Q: The target is a flavin reductase from Micromonospora: MERLAEHAPATPDWTCGTCGADWPCAPKRARLLTEYGTDRPMLSVYLGACLAAAVEDLHAPGPTSLQDRFLGWLPRRPRDPASPPPT

The starting minibinder is: NNPFEYVTKLLIDLLEDVAEELEEQGHEEAARDIKKVLAIAKNDYRIIRKTGSEEVGRILFRSLRRKMLAIVKKHRQ

All structures and binding outcomes here are computed predictions, with no experiments behind them.

The first mutant changes binder Tyr6, in helix 1, to Ile and Arg76, near the chain's end, to Ile. What happens?

A: The prediction is about the same, so the starting design remains the template, the best so far and the base for further mutations. Ile6 meets target Pro63 as the tyrosine does, and Ile76 takes over the arginine's contact with target Tyr36. Keeping both partners may explain the tie, although binder Leu14 loses touch with target Leu71.

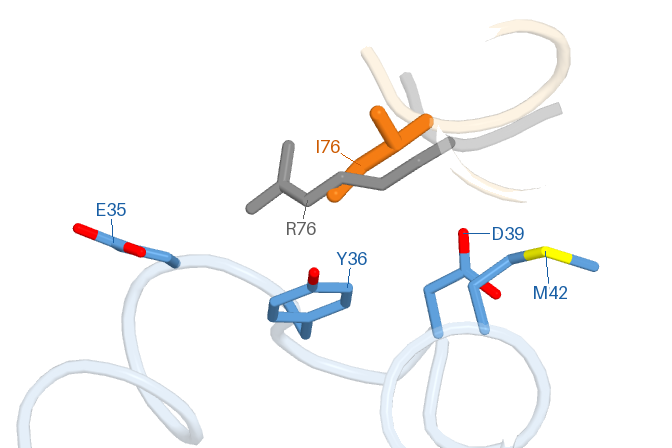
Arg76 to Ile, with the old side chain gray, the new one orange, and target Glu35, Tyr36, Asp39 and Met42 blue. These views use one predicted model apiece and draw its polar contacts as dashes; the description keeps to bonds found in a majority of the models.

Q: What about Glu16 to Lys in helix 1?

A: The calculation has no real preference, and the template stays. Neither side chain makes lasting contact with the target, which probably explains why reversing the charge matters so little.

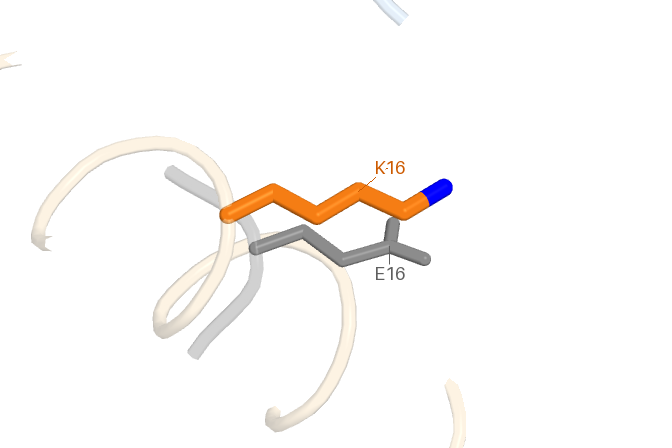
Glu16 to Lys, with no target residue close enough to be drawn.

Q: And Met68 to Ile in helix 3, with Gln77 to Arg at the binder's tip?

A: This mutant is predicted to bind worse and is dropped. Met68 lies across target Val45, Gly48 and Ala49, whereas Ile68 only grazes the valine and alanine. Arg77 loses the glutamine's faint contact with target Asp39, and binder Val7, Leu14 and Arg65 lose packing too. The shorter, branched isoleucine may fit this shallow surface poorly, but the two mutations' effects cannot be separated.

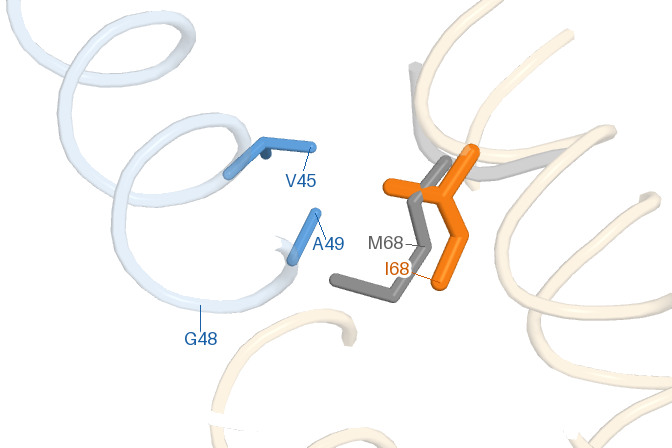
Met68 to Ile, with target Val45, Gly48 and Ala49.

Q: How does Tyr6 to Ile fare alongside His27 to Arg, in the loop after helix 1?

A: It comes out ahead in the prediction, and both mutations enter the template. His27 has no stable partner on the target, but the longer, positively charged arginine forms a salt bridge with target Asp39. Ile6 keeps target Pro63, and binder Leu14 again loses target Leu71. The bridge is a plausible cause of the gain, though this pair does not isolate it.

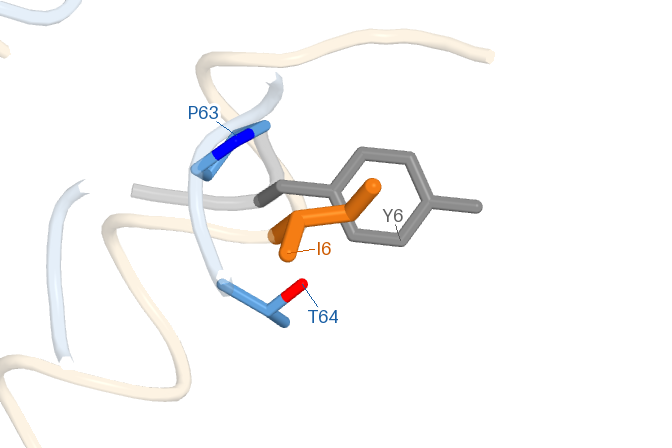
Tyr6 to Ile, with target Pro63 and Thr64.

Q: What comes of Asp17 to Phe in helix 1, plus Arg58 to Ala in helix 3?

A: Predicted binding holds level, and neither is kept. Position 17 trades a salt bridge with target Arg77 for packing against target Arg79, Asp80 and Pro81, while Ala58 still touches target Glu56. Binder Glu24 also loses its bridge to target Arg77, so gains and losses may cancel.

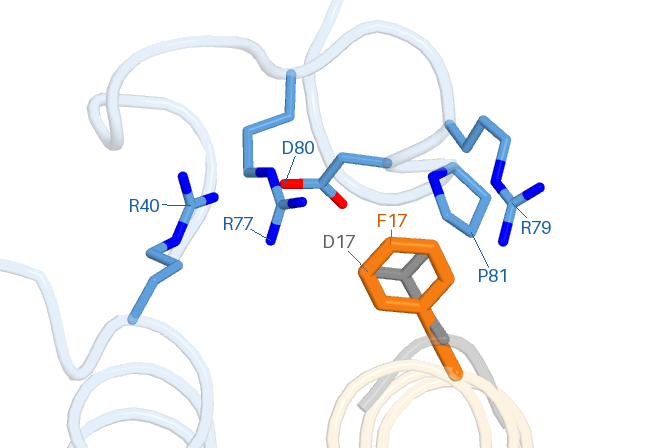
Asp17 to Phe, with target Arg40, Arg77, Arg79, Asp80 and Pro81.

Q: What does Leu10 to Ile do in helix 1?

A: The modelled interaction gets stronger, and Ile10 joins the template. Leucine touches target Pro63, Thr64 and Gln67; isoleucine keeps only Gln67. Binder Leu14 regains target Leu71, while binder Arg65 loses a hydrogen bond and some packing. Branching nearer the backbone may help the helix settle, but the contacts do not clearly explain the gain.

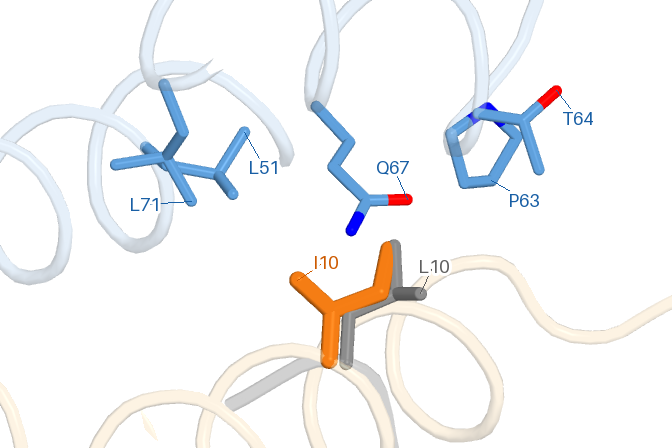
Leu10 to Ile, with target Leu51, Pro63, Thr64, Gln67 and Leu71.

Q: How about Val18 to Thr and Glu21 to Met, both in helix 1?

A: The mutant ties in the prediction and is set aside. Threonine, similar in shape to valine, still rests against target Pro41 and Val45. Methionine gives up the glutamate's salt bridge with target Arg77 but stays against that residue and Pro41. Preserved packing may be enough here.

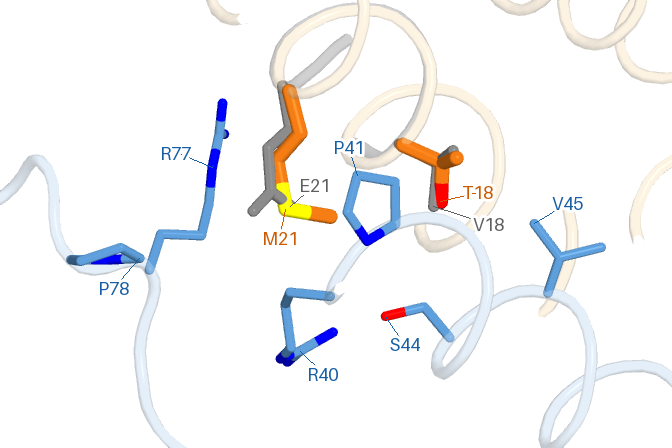
Val18 to Thr and Glu21 to Met, with target Arg40, Pro41, Ser44, Val45, Arg77 and Pro78.

Q: And Glu24 to Val, late in helix 1?

A: The modelled interaction hardly changes, so Glu24 stays. Valine loses the salt bridges to target Arg77 and Arg79 and finds no replacement. Such bridges may be worth little on a target loop, where water can compete for the charges.

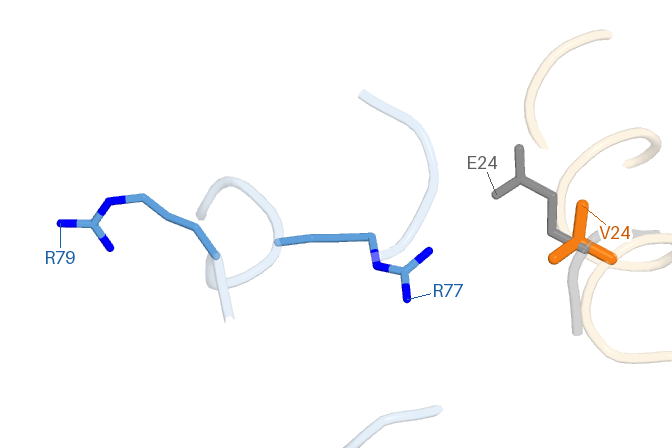
Glu24 to Val, with target Arg77 and Arg79.

Q: What happens with Met68 to Trp?

A: It is disfavored by the calculation, and Met68 remains. Tryptophan covers the same target residues, Val45, Gly48 and Ala49, and adds a hydrogen bond to the Val45 backbone. Elsewhere, binder Phe4, Arg58 and Arg65 lose contacts while Pro3, Ile10 and Phe61 gain some. The rigid ring may shift the binder where flexible methionine adapts.

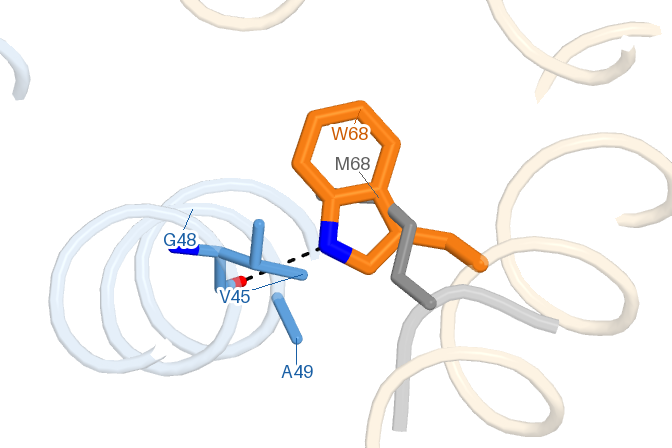
Met68 to Trp, with target Val45, Gly48 and Ala49.

Q: What of Leu22 to Val in helix 1, together with Arg27 to Tyr?

A: The pair comes out behind in the prediction and is discarded. Valine keeps target Pro41 but falls short of Met42, which leucine reaches, and tyrosine loses the salt bridge with target Asp39. Either loss, or both, could be responsible.

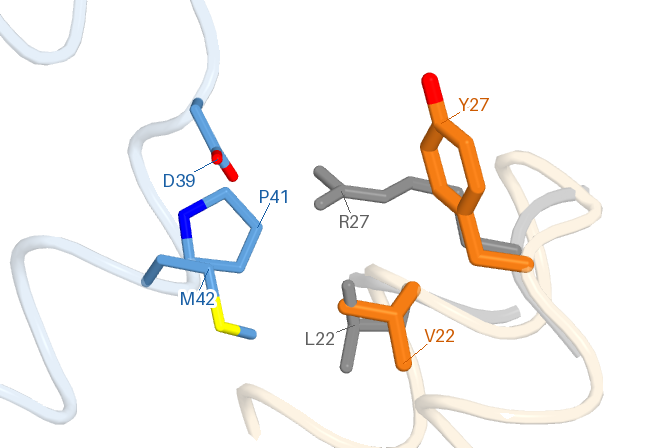
Leu22 to Val and Arg27 to Tyr, with target Asp39, Pro41 and Met42.

Q: And Arg27 to Ile by itself?

A: The modelled interaction gets weaker, so the template keeps Arg27. Isoleucine cannot pair with target Asp39 and, like histidine and tyrosine here, makes no persistent contact. This single mutation supports the inference that the position benefits from a long, positive side chain.

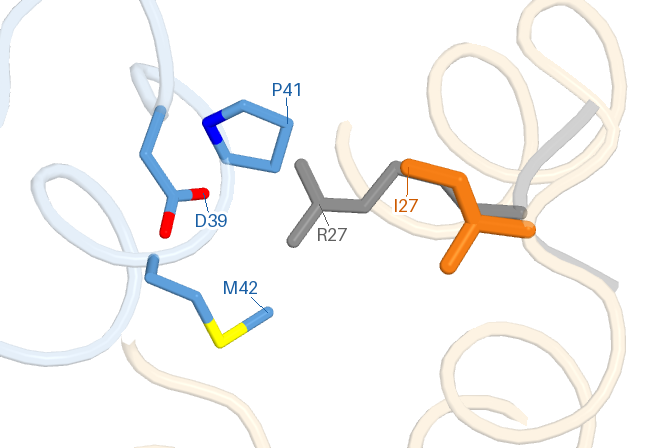
Arg27 to Ile, with target Asp39, Pro41 and Met42.

Q: How does Glu24 to Arg compare?

A: It is predicted to bind about as well as the template, which stands. The bridges to target Arg77 and Arg79 disappear, and a positive charge now sits near Arg77. Repulsion might be expected, but as with valine, the calculation seems insensitive to this position.

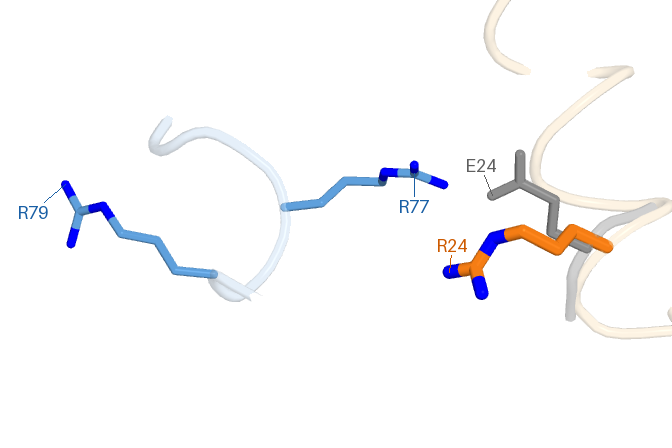
Glu24 to Arg, with target Arg77 and Arg79.

Q: What about Phe61 to Asn in helix 3?

A: The calculation favors it, and Asn61 is carried forward. Phenylalanine leans on target Ala52 and Val55. Asparagine lets go of Val55 but stays against Ala52 and hydrogen bonds to its backbone, while binder Pro3 and Ile10 replace Val7 at target Pro63. Alanine's small side chain leaves the backbone accessible, which may suit a compact amide.

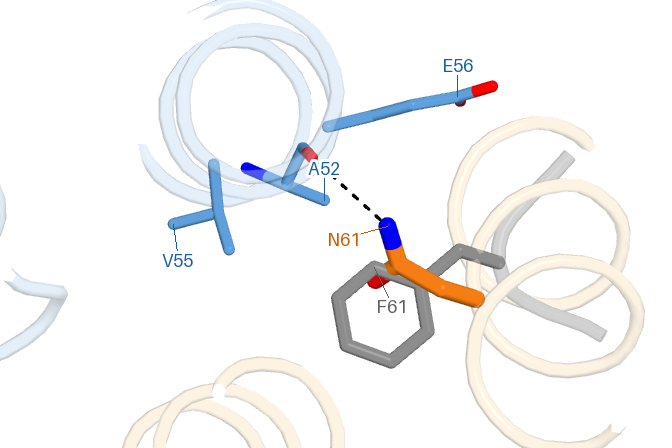
Phe61 to Asn, with target Ala52, Val55 and Glu56.

Q: What follows from Glu21 to Lys, with Ile71 to Gln in helix 3?

A: The prediction barely moves, and neither is adopted. Lysine loses the bridges to target Arg40 and Arg77 and only brushes Pro41, while glutamine loosens the contact with target Met42. New packing elsewhere, including binder Ile34 against that methionine, may compensate.

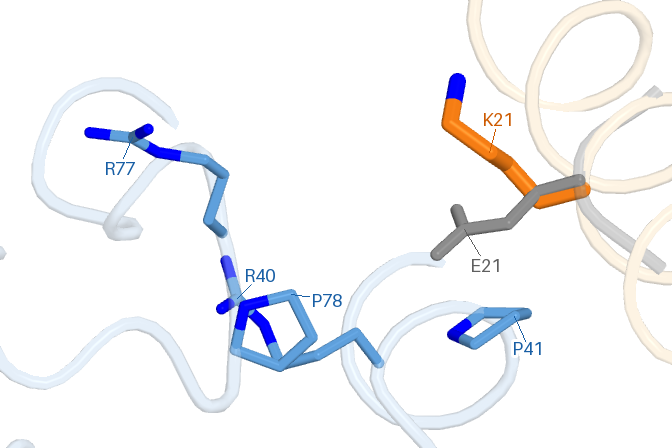
Glu21 to Lys, with target Arg40, Pro41, Arg77 and Pro78.

Q: And Asp17 to Leu?

A: Computed binding is much the same, leaving the template unchanged. Aspartate pairs with target Arg40 and Arg77, whereas leucine has no regular partner. Again, an individual acidic residue on this stretch of helix 1 appears dispensable.

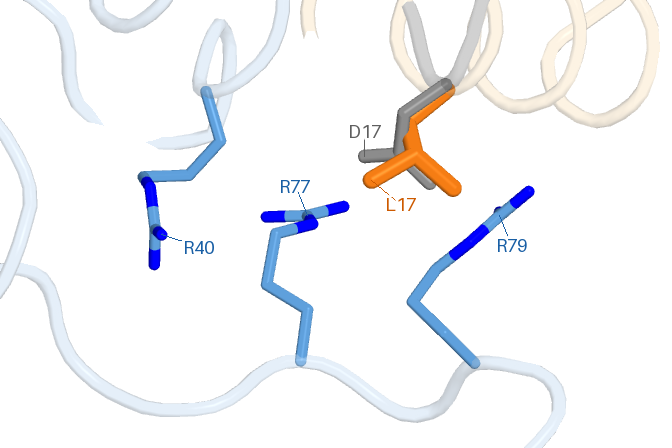
Asp17 to Leu, with target Arg40, Arg77 and Arg79.

Q: How does Leu14 to Gln fare in helix 1?

A: It draws level in the calculation, and Leu14 stays. Leucine sits against target Ser44 and Leu71; glutamine keeps Leu71 and hydrogen bonds to the serine's side chain and backbone. Those bonds may just repay the cost of taking an amide out of water.

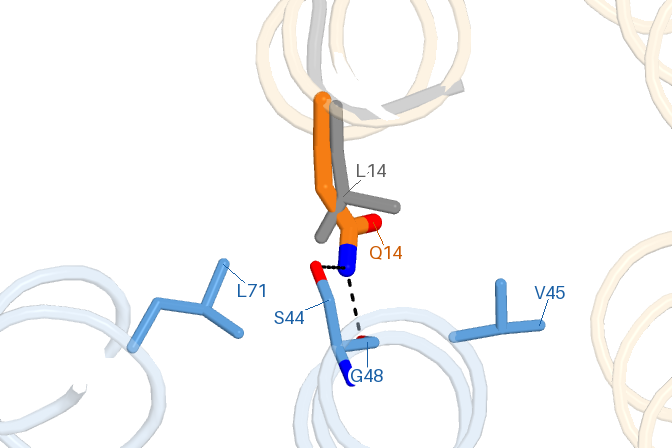
Leu14 to Gln, with target Ser44, Val45, Gly48 and Leu71.

Q: What about Gln25 to Glu, at the end of helix 1?

A: The modelled interaction is essentially unchanged, so Gln25 is retained. Both side chains touch target Pro41, and their similar shape probably matters more there than their charge.

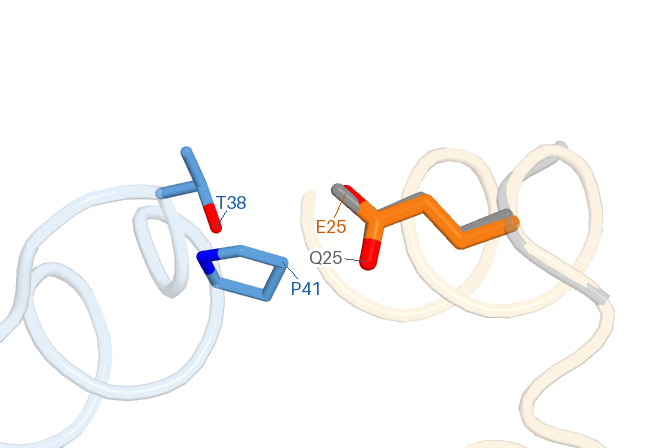
Gln25 to Glu, with target Thr38 and Pro41.

Q: And Gln25 to Leu, with Arg65 to Val in helix 3?

A: This mutant is neither ahead nor behind in the prediction, and is not kept. Leucine preserves the contact with target Pro41. Arginine spans target Ala49, Ala52 and Ala53, while valine reaches only Ala52. Binder Val7 also gains that alanine, perhaps offsetting the loss.

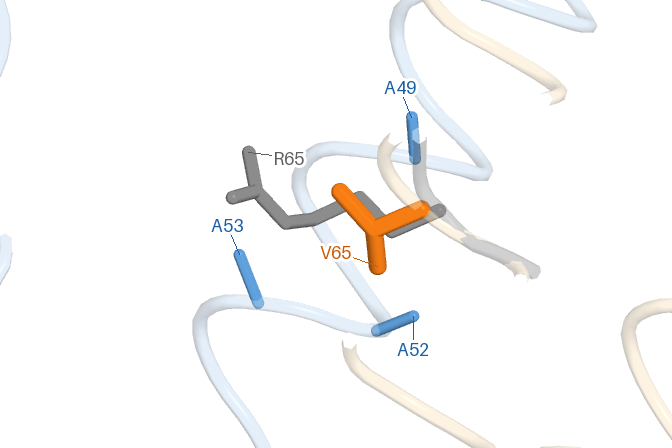
Arg65 to Val, with target Ala49, Ala52 and Ala53.

Q: Which design ranks highest overall?

A: It combines Tyr6 to Ile, Leu10 to Ile, His27 to Arg and Phe61 to Asn: NNPFEIVTKILIDLLEDVAEELEEQGREEAARDIKKVLAIAKNDYRIIRKTGSEEVGRILNRSLRRKMLAIVKKHRQ

It is predicted to bind far better than the starting design, and its interface is modelled with confidence.

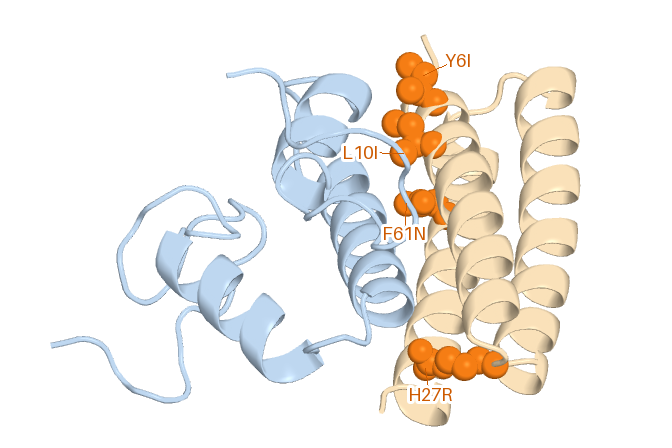
The final complex, with the target pale blue, the binder pale orange and side chains that differ from the start as orange spheres.

Q: What does this target want from a binder?

A: The predictions favor two helices presenting a largely nonpolar face. On helix 1, binder Ile6, Val7, Ile10, Leu11 and Leu14 cover the target around Gly48, Val55, Pro63 and Leu71, with isoleucine preferred over leucine at position 10. Binder Val18 and Leu22 continue that face toward target Pro41. On helix 3, binder Met68, Leu69 and Val72 cover the target from Val45 to Ala49, and flexible methionine is the best of the residues tried at position 68.

Two polar contacts are also favored: a long, positive side chain at binder position 27 to reach target Asp39, and a small amide at position 61 to bond with the backbone of target Ala52. Binder Asp17, Glu21 and Glu24 complement the target's arginines, but each can be replaced with little predicted effect.

The calculations argue against tryptophan at binder position 68 and against losing Arg27. Ile68 and Val22 are also suspect, though each appears only alongside another mutation.